Side-chain variants of a nanobody against an archaeal OB-fold domain

The target was a single-stranded DNA binding protein with an Ssb-like OB fold, from the TACK group of archaea. The sequence used may represent one domain of it.

Target sequence: MSDIKEGDNEINIEAEVVEKSYAREVRSKYGRVLMVADATLKDETGKITMTLWNEQVKQVMVGDKVKIENGYAKSFRNILQLSTGKYGKLTVI

Starting nanobody (VHH): QLQLVESGGGLVQAGGSMRLSCAASRNIIDLSMGWHRQAPGKQRELVAKIFDDFTHYADSVKGRFTISRDNTKNTVYLQMNSLKVEDTAVYYCAASYPSEPRTYWGQGTQVTVSS

Modelled complex:
Amino acid sequence: MSDIKEGDNEINIEAEVVEKSYAREVRSKYGRVLMVADATLKDETGKITMTLWNEQVKQVMVGDKVKIENGYAKSFRNILQLSTGKYGKLTVI
Amino acid sequence: QLQLVESGGGLVQAGGSMRLSCAASRNIIDLSMGWHRQAPGKQRELVAKIFDDFTHYADSVKGRFTISRDNTKNTVYLQMNSLKVEDTAVYYCAASYPSEPRTYWGQGTQVTVSS
Repeated sequence: MSDIKEGDNEINIEAEVVEKSYAREVRSKYGRVLMVADATLKDETGKITMTLWNEQVKQVMVGDKVKIENGYAKSFRNILQLSTGKYGKLTVI
Repeated sequence: QLQLVESGGGLVQAGGSMRLSCAASRNIIDLSMGWHRQAPGKQRELVAKIFDDFTHYADSVKGRFTISRDNTKNTVYLQMNSLKVEDTAVYYCAASYPSEPRTYWGQGTQVTVSS
């Protein structure tokens, strides 16, 4: 995890969820209502913020272990953020 | 504050069945809830999760365990069939309001499967 940098893709990690933000509703540019929250993921090398969307917000709890397959990293307001996006997968394990 | 109390654990022979209950101190309709377990010397792992109309199971228990809930009794259940020695663990109920950061945990109930 500590080796993840902005612009990385095909990211595969397993980590514990140690923090989660309050969820918010946001609108897409096409007017669709989305649920979003941020989770802090931790492994033995460090922490990263992950953006959770829609069902992921309901699926993921603090204390869960998660597996991310084909994730990508992008910075938002100088904070590196992991996401599955359309093509990645989140599994609670 | 939400409180969770597990019950129904104990000793059972391999191949047997057992049902765990998790009673919540508040309405569970809007909660995401689940069961986790921790065997001695191992990390805590997901067993099953229920939210809205969806259920999810760990691969090790699929087809043998069923999570369900009764909203009128504010209770979540774990029906465990075809029990194996490796199912021996402390089982924990967990719940969260999806819009909030906190996870609430029960105290755990011991399940021991003897051969």

The site comprised a short target helix bearing E55, K58 and Q59, the following stretch from M61 to D64, the segment from K20 to E25, and M35, V92 and I93. Numbering is sequential along each chain and follows no antibody scheme. All structures, and all gains, losses and neutral effects, were computed rather than measured. Every mutation was made in the nanobody, on the best design so far.

The first step, F51K, replaced a CDR2 phenylalanine that lay against target K58 and Q59. The variant ranked far lower than the start and could not be placed reliably on the target. Trading a broad ring for a positive charge beside K58 probably cost packing and added repulsion.

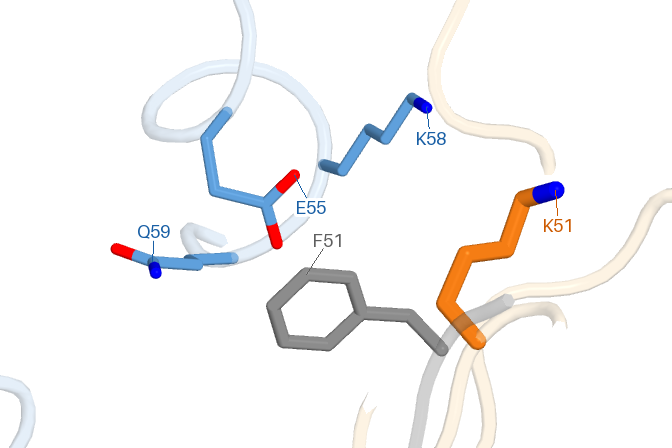
F51K near target E55, K58 and Q59, with the old side chain in gray, the new one in orange and target residues in blue. Dashes in these pictures mark polar contacts in a single prediction; the discussion ignores those that don't recur across predictions.

The next step combined F51L, D52F and S99T. Next to the F51 contacts, D52 formed a salt bridge with target K58, while S99 in CDR3 shared a backbone hydrogen bond with target A23. The combination was computed to be highly unfavorable, and its binding mode was uncertain. Losing both ring and salt bridge may have loosened the hold on the helix.

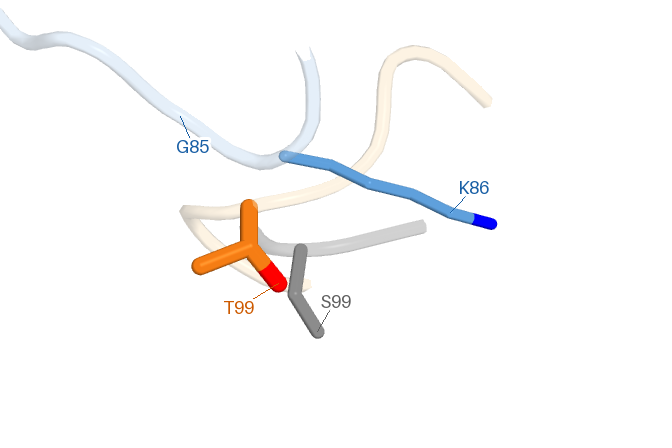
S99T with target G85 and K86, the old binder superimposed on the new pose.

S32W and H56M changed two hydrogen-bond partners of the target backbone: S32 in CDR1 bonded to K58, and H56 in CDR2 to V92. This pair ranked much worse and gave no dependable complex. Tryptophan may have been too large for the serine's space, although neither mutation was tested alone.

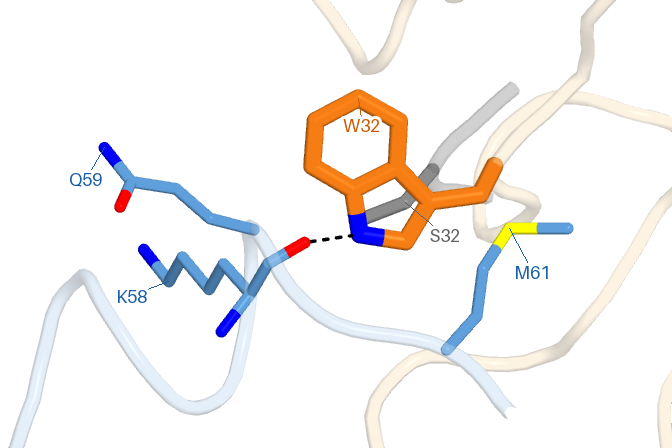
S32W beside target K58, Q59 and M61.

S32T, S96N and P98G came together. S32 bonded to the backbone of target K58, S96 touched target M61, and P98 rested on K58 while its backbone bonded to target K20. Predicted binding was far weaker, with no clear placement. Exchanging rigid proline for glycine could have left CDR3 too flexible, but the asparagine may also have mattered.

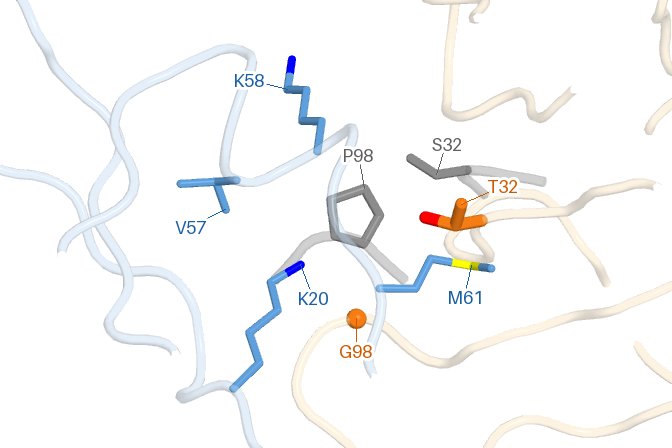
P98G and S32T among target K20, V57, K58 and M61.

E100H altered the CDR3 glutamate that lay against target Y22. It ranked lower than the start. Histidine still touched Y22, so the contacts did not explain the decline.

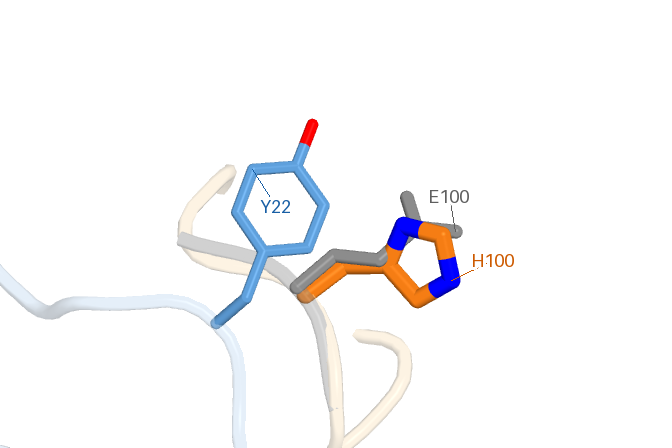
E100H next to target Y22.

S32T was then tried alone, at the serine bonded to the backbone of target K58. It ranked higher and became the best design so far. Threonine kept the hydrogen bond and added packing against target K58 and M61, although nanobody K49 lost contact with target V92. The extra methyl group probably filled a small gap. This also suggested that S96N, P98G or both had caused the earlier triple's decline.

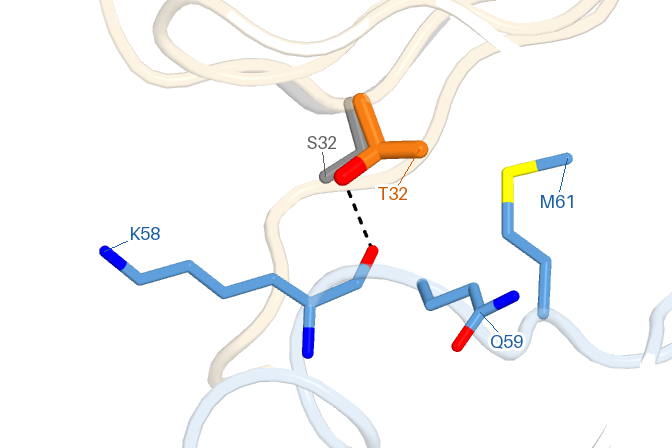
S32T with target K58, Q59 and M61.

On the T32 design, F51P and D52Y replaced the ring lying on target K58 and Q59 and the acid paired with K58. The result ranked far worse. Proline only grazed the helix, and tyrosine touched K58 without a salt bridge. Packing at position 52 apparently could not make up for the lost ring and charge.

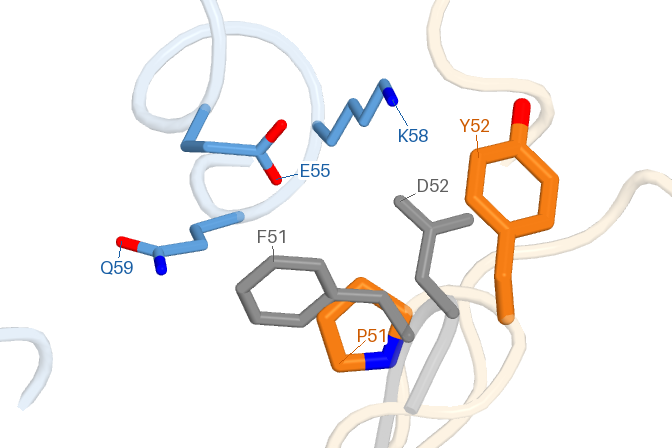
F51P and D52Y beside target E55, K58 and Q59.

Another step joined T32S with E100D and P101G. T32 contacted target K58 and M61, E100 touched target Y22, and P101 lay against both K20 and Y22. Binding was predicted to be much weaker, and no trustworthy arrangement emerged. Each replacement was smaller than the original, so packing may have suffered at several points.

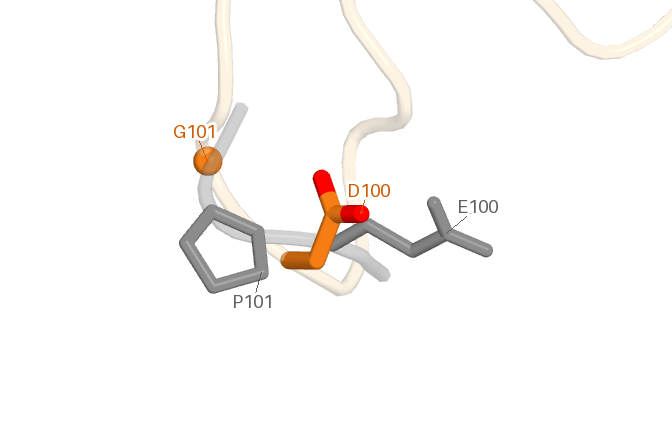
P101G and E100D, with the old binder overlaid on the new pose and no target residue near enough to draw.

F51Y, F54E and A94V followed. F51 lay on target K58 and Q59, F54 had no consistent target contact, and A94 in CDR3 scarcely reached target M61. The variant ranked better, and all three mutations were carried forward with T32. Tyrosine preserved the helix contacts, E54 likewise had no steady partner, and valine now packed against M61. A fuller hydrophobic contact with that methionine was a plausible reason, but the step did not isolate it.

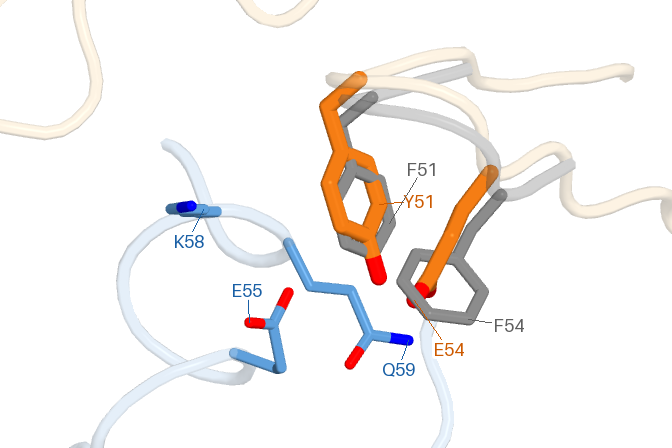
F51Y and F54E with target E55, K58 and Q59.

P101Y exchanged the proline resting on target K20 and Y22 for an aromatic residue. It was computed to be strongly unfavorable, leaving the binding geometry in doubt. The loop probably depended on proline's compact shape or its restraint of the backbone.

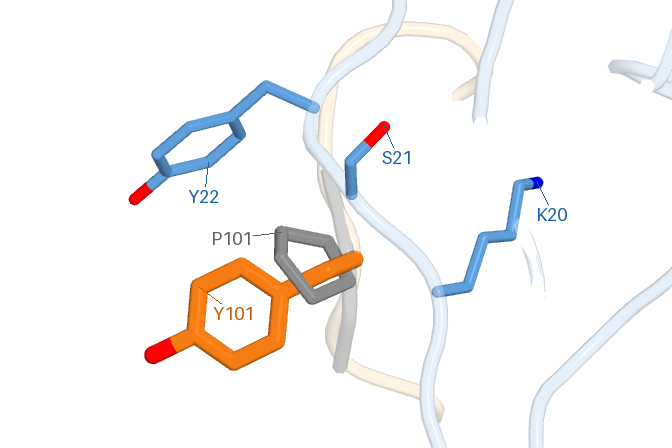
P101Y near target K20, S21 and Y22.

D52Q, S99G and E100D were tested together. D52 paired with target K58 but also sat near the like charge of target E55; S99 bonded to target A23 through its backbone, and E100 touched target Y22. The design ranked far lower, without a reliable model of the complex. Any relief from repulsion by E55 was presumably outweighed by the lost charge pair, a more flexible CDR3 or the shorter reach toward Y22.

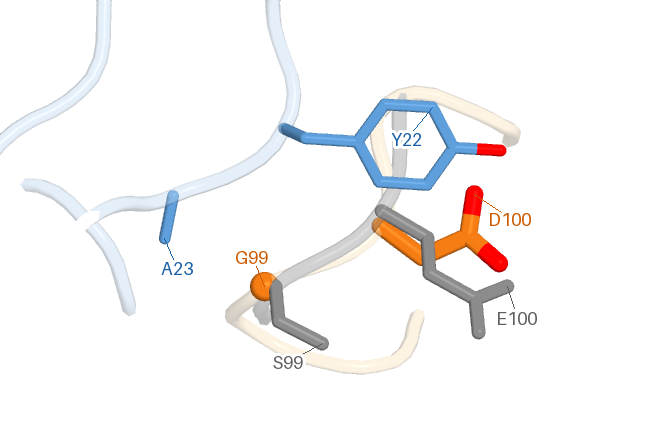
S99G and E100D beside target Y22 and A23.

P98N replaced the proline that touched target K58 and made a backbone hydrogen bond to target K20. It ranked worse than the best design so far. Asparagine still contacted K58, and nanobody D52 gained packing there, but the bond to K20 disappeared. Proline may have held the backbone in position for that bond.

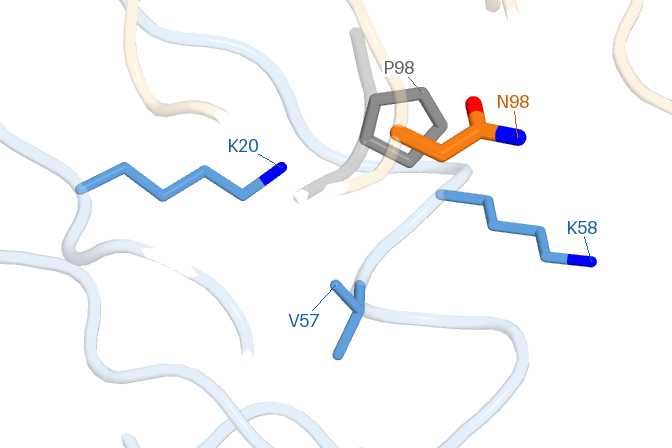
P98N with target K20, V57 and K58.

D52N and S96D removed the charge near target K58 and E55 and introduced one where serine had touched target M61. The pair was predicted to bind far more weakly, and its position on the target was unresolved. Losing the salt bridge or putting a carboxylate against a hydrophobic methionine could each have been costly.

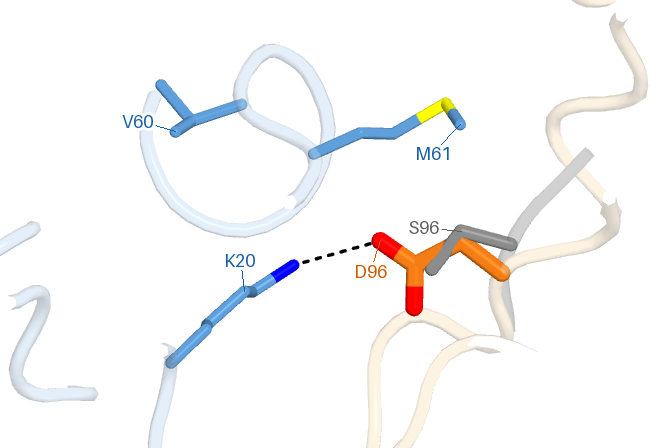
S96D near target K20, V60 and M61.

E100V put a branched hydrophobic residue in place of the glutamate on target Y22. It ranked much lower, and its contacts could not be assigned with confidence. Taken with E100H, this suggested that glutamate's length, flexibility or charge mattered beyond simply touching the tyrosine.

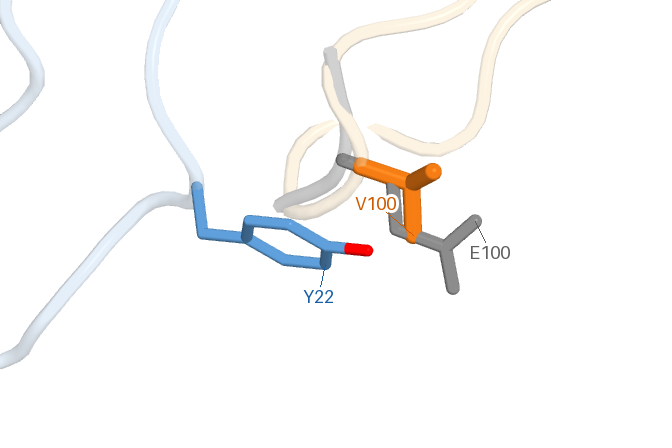
E100V beside target Y22.

K49G, D52N and S96G came next. K49 in CDR2 formed a salt bridge with target D64 and bonded to the backbone of target Q59, while D52 paired with target K58 and S96 touched target M61. These mutations were computed to be very unfavorable, and no convincing complex formed. Removing the charges behind both salt bridges was a likely cause, though individual effects could not be separated.

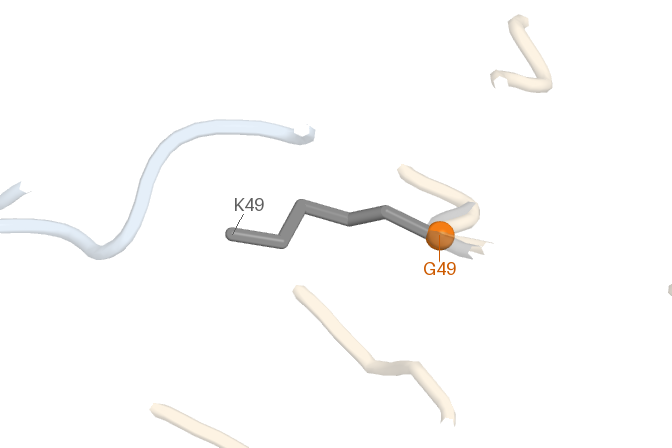
K49G, with the old binder superimposed on the new pose and no target residue close enough to show.

Y51F and V94A restored two starting residues, alongside H56L. Y51 had lain on target K58 and Q59, V94 on target M61, and H56 had bonded to the backbone of target V92. The variant ranked about the same, so the best design so far was kept. Phenylalanine maintained the helix contacts, and leucine traded the V92 bond for packing on Q59. Alanine hardly reached M61, and nanobody T103 also lost contact with it. A gain at Q59 may have offset the losses at M61.

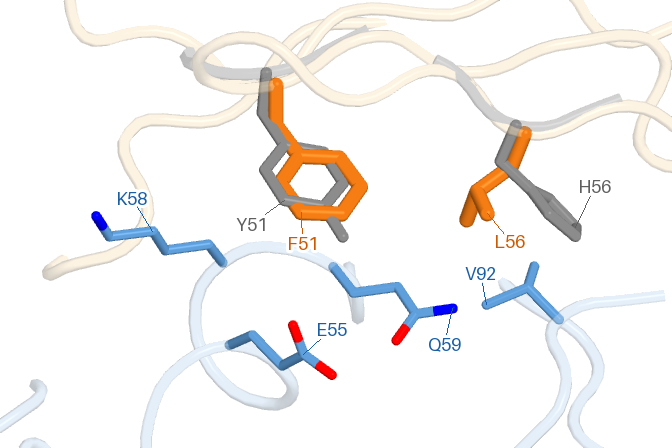
Y51F and H56L among target E55, K58, Q59 and V92.

T32W, D52Y and V94L enlarged three interface residues. T32 bonded to the backbone of target K58, D52 paired with that lysine's charge, and both T32 and V94 touched target M61. The variant ranked far worse and had no well-defined placement. Crowding around M61 and loss of the salt bridge were both plausible causes.

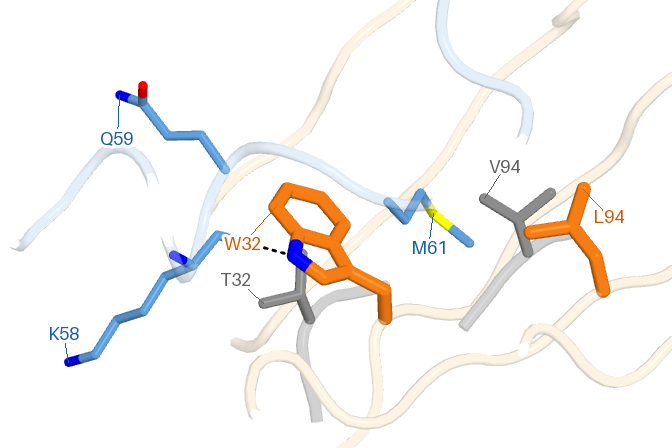
T32W and V94L with target K58, Q59 and M61.

H56I and S99R changed the histidine bonded to the backbone of target V92 and the serine whose backbone paired with target A23. This design was predicted to bind more tightly, and both mutations were kept. Isoleucine gave up the V92 bond and lay against target Q59. Arginine retained the backbone bond, packed against target A23 and M35, and formed a salt bridge with target E25. Its long, charged side chain probably helped by extending the interface, although the isoleucine may have contributed too.

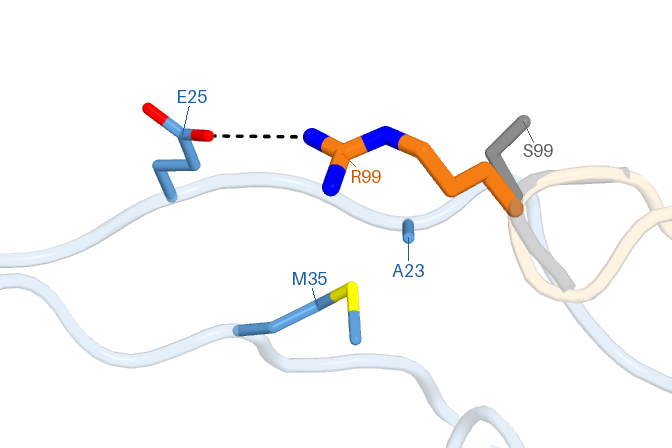
S99R beside target A23, E25 and M35.

That variant was the best overall. It carried S32T, F51Y, F54E, H56I, A94V and S99R, ranked far higher than the start, and had a confidently predicted interface.

Final nanobody: QLQLVESGGGLVQAGGSMRLSCAASRNIIDLTMGWHRQAPGKQRELVAKIYDDETIYADSVKGRFTISRDNTKNTVYLQMNSLKVEDTAVYYCVASYPREPRTYWGQGTQVTVSS

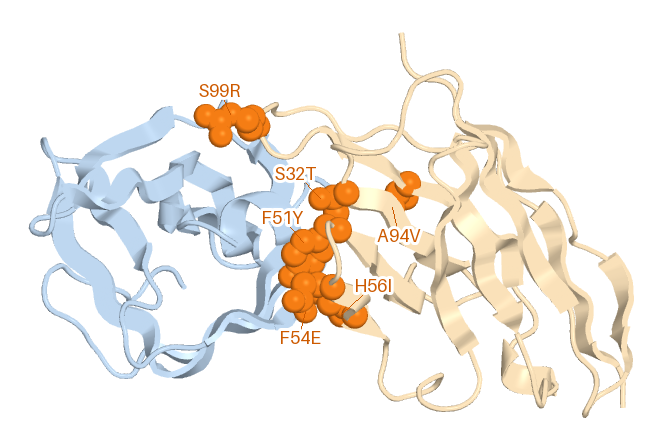
The whole final complex, with the target in pale blue, the binder in pale orange and side chains that differ from the start as orange spheres.

Overall, the predictions favored a binder that combined close packing around target K58, Q59 and M61 with complementary charges. At the helix, this meant an aromatic residue at binder position 51, D52 paired with target K58, and room for an aliphatic residue at 56. Around target M61 they favored modest side chains: T32, the only mutation to rank higher on its own, with V94, S96 and T103. Binder K49 paired with target D64, and R99 with target E25. In CDR3, the preferred designs kept P98, E100 and P101 for the contacts with target K20 and Y22. Framework R44 bonded to the backbone of target G63, and L46 covered target V92 and I93, though neither was varied.

The predictions argued against lysine at binder position 51, asparagine at 98, histidine or valine at 100, and tyrosine at 101. Every design that put tryptophan at 32 or replaced K49, D52 or S96 also ranked far lower, but those changes always came with other mutations, so their individual costs remained uncertain.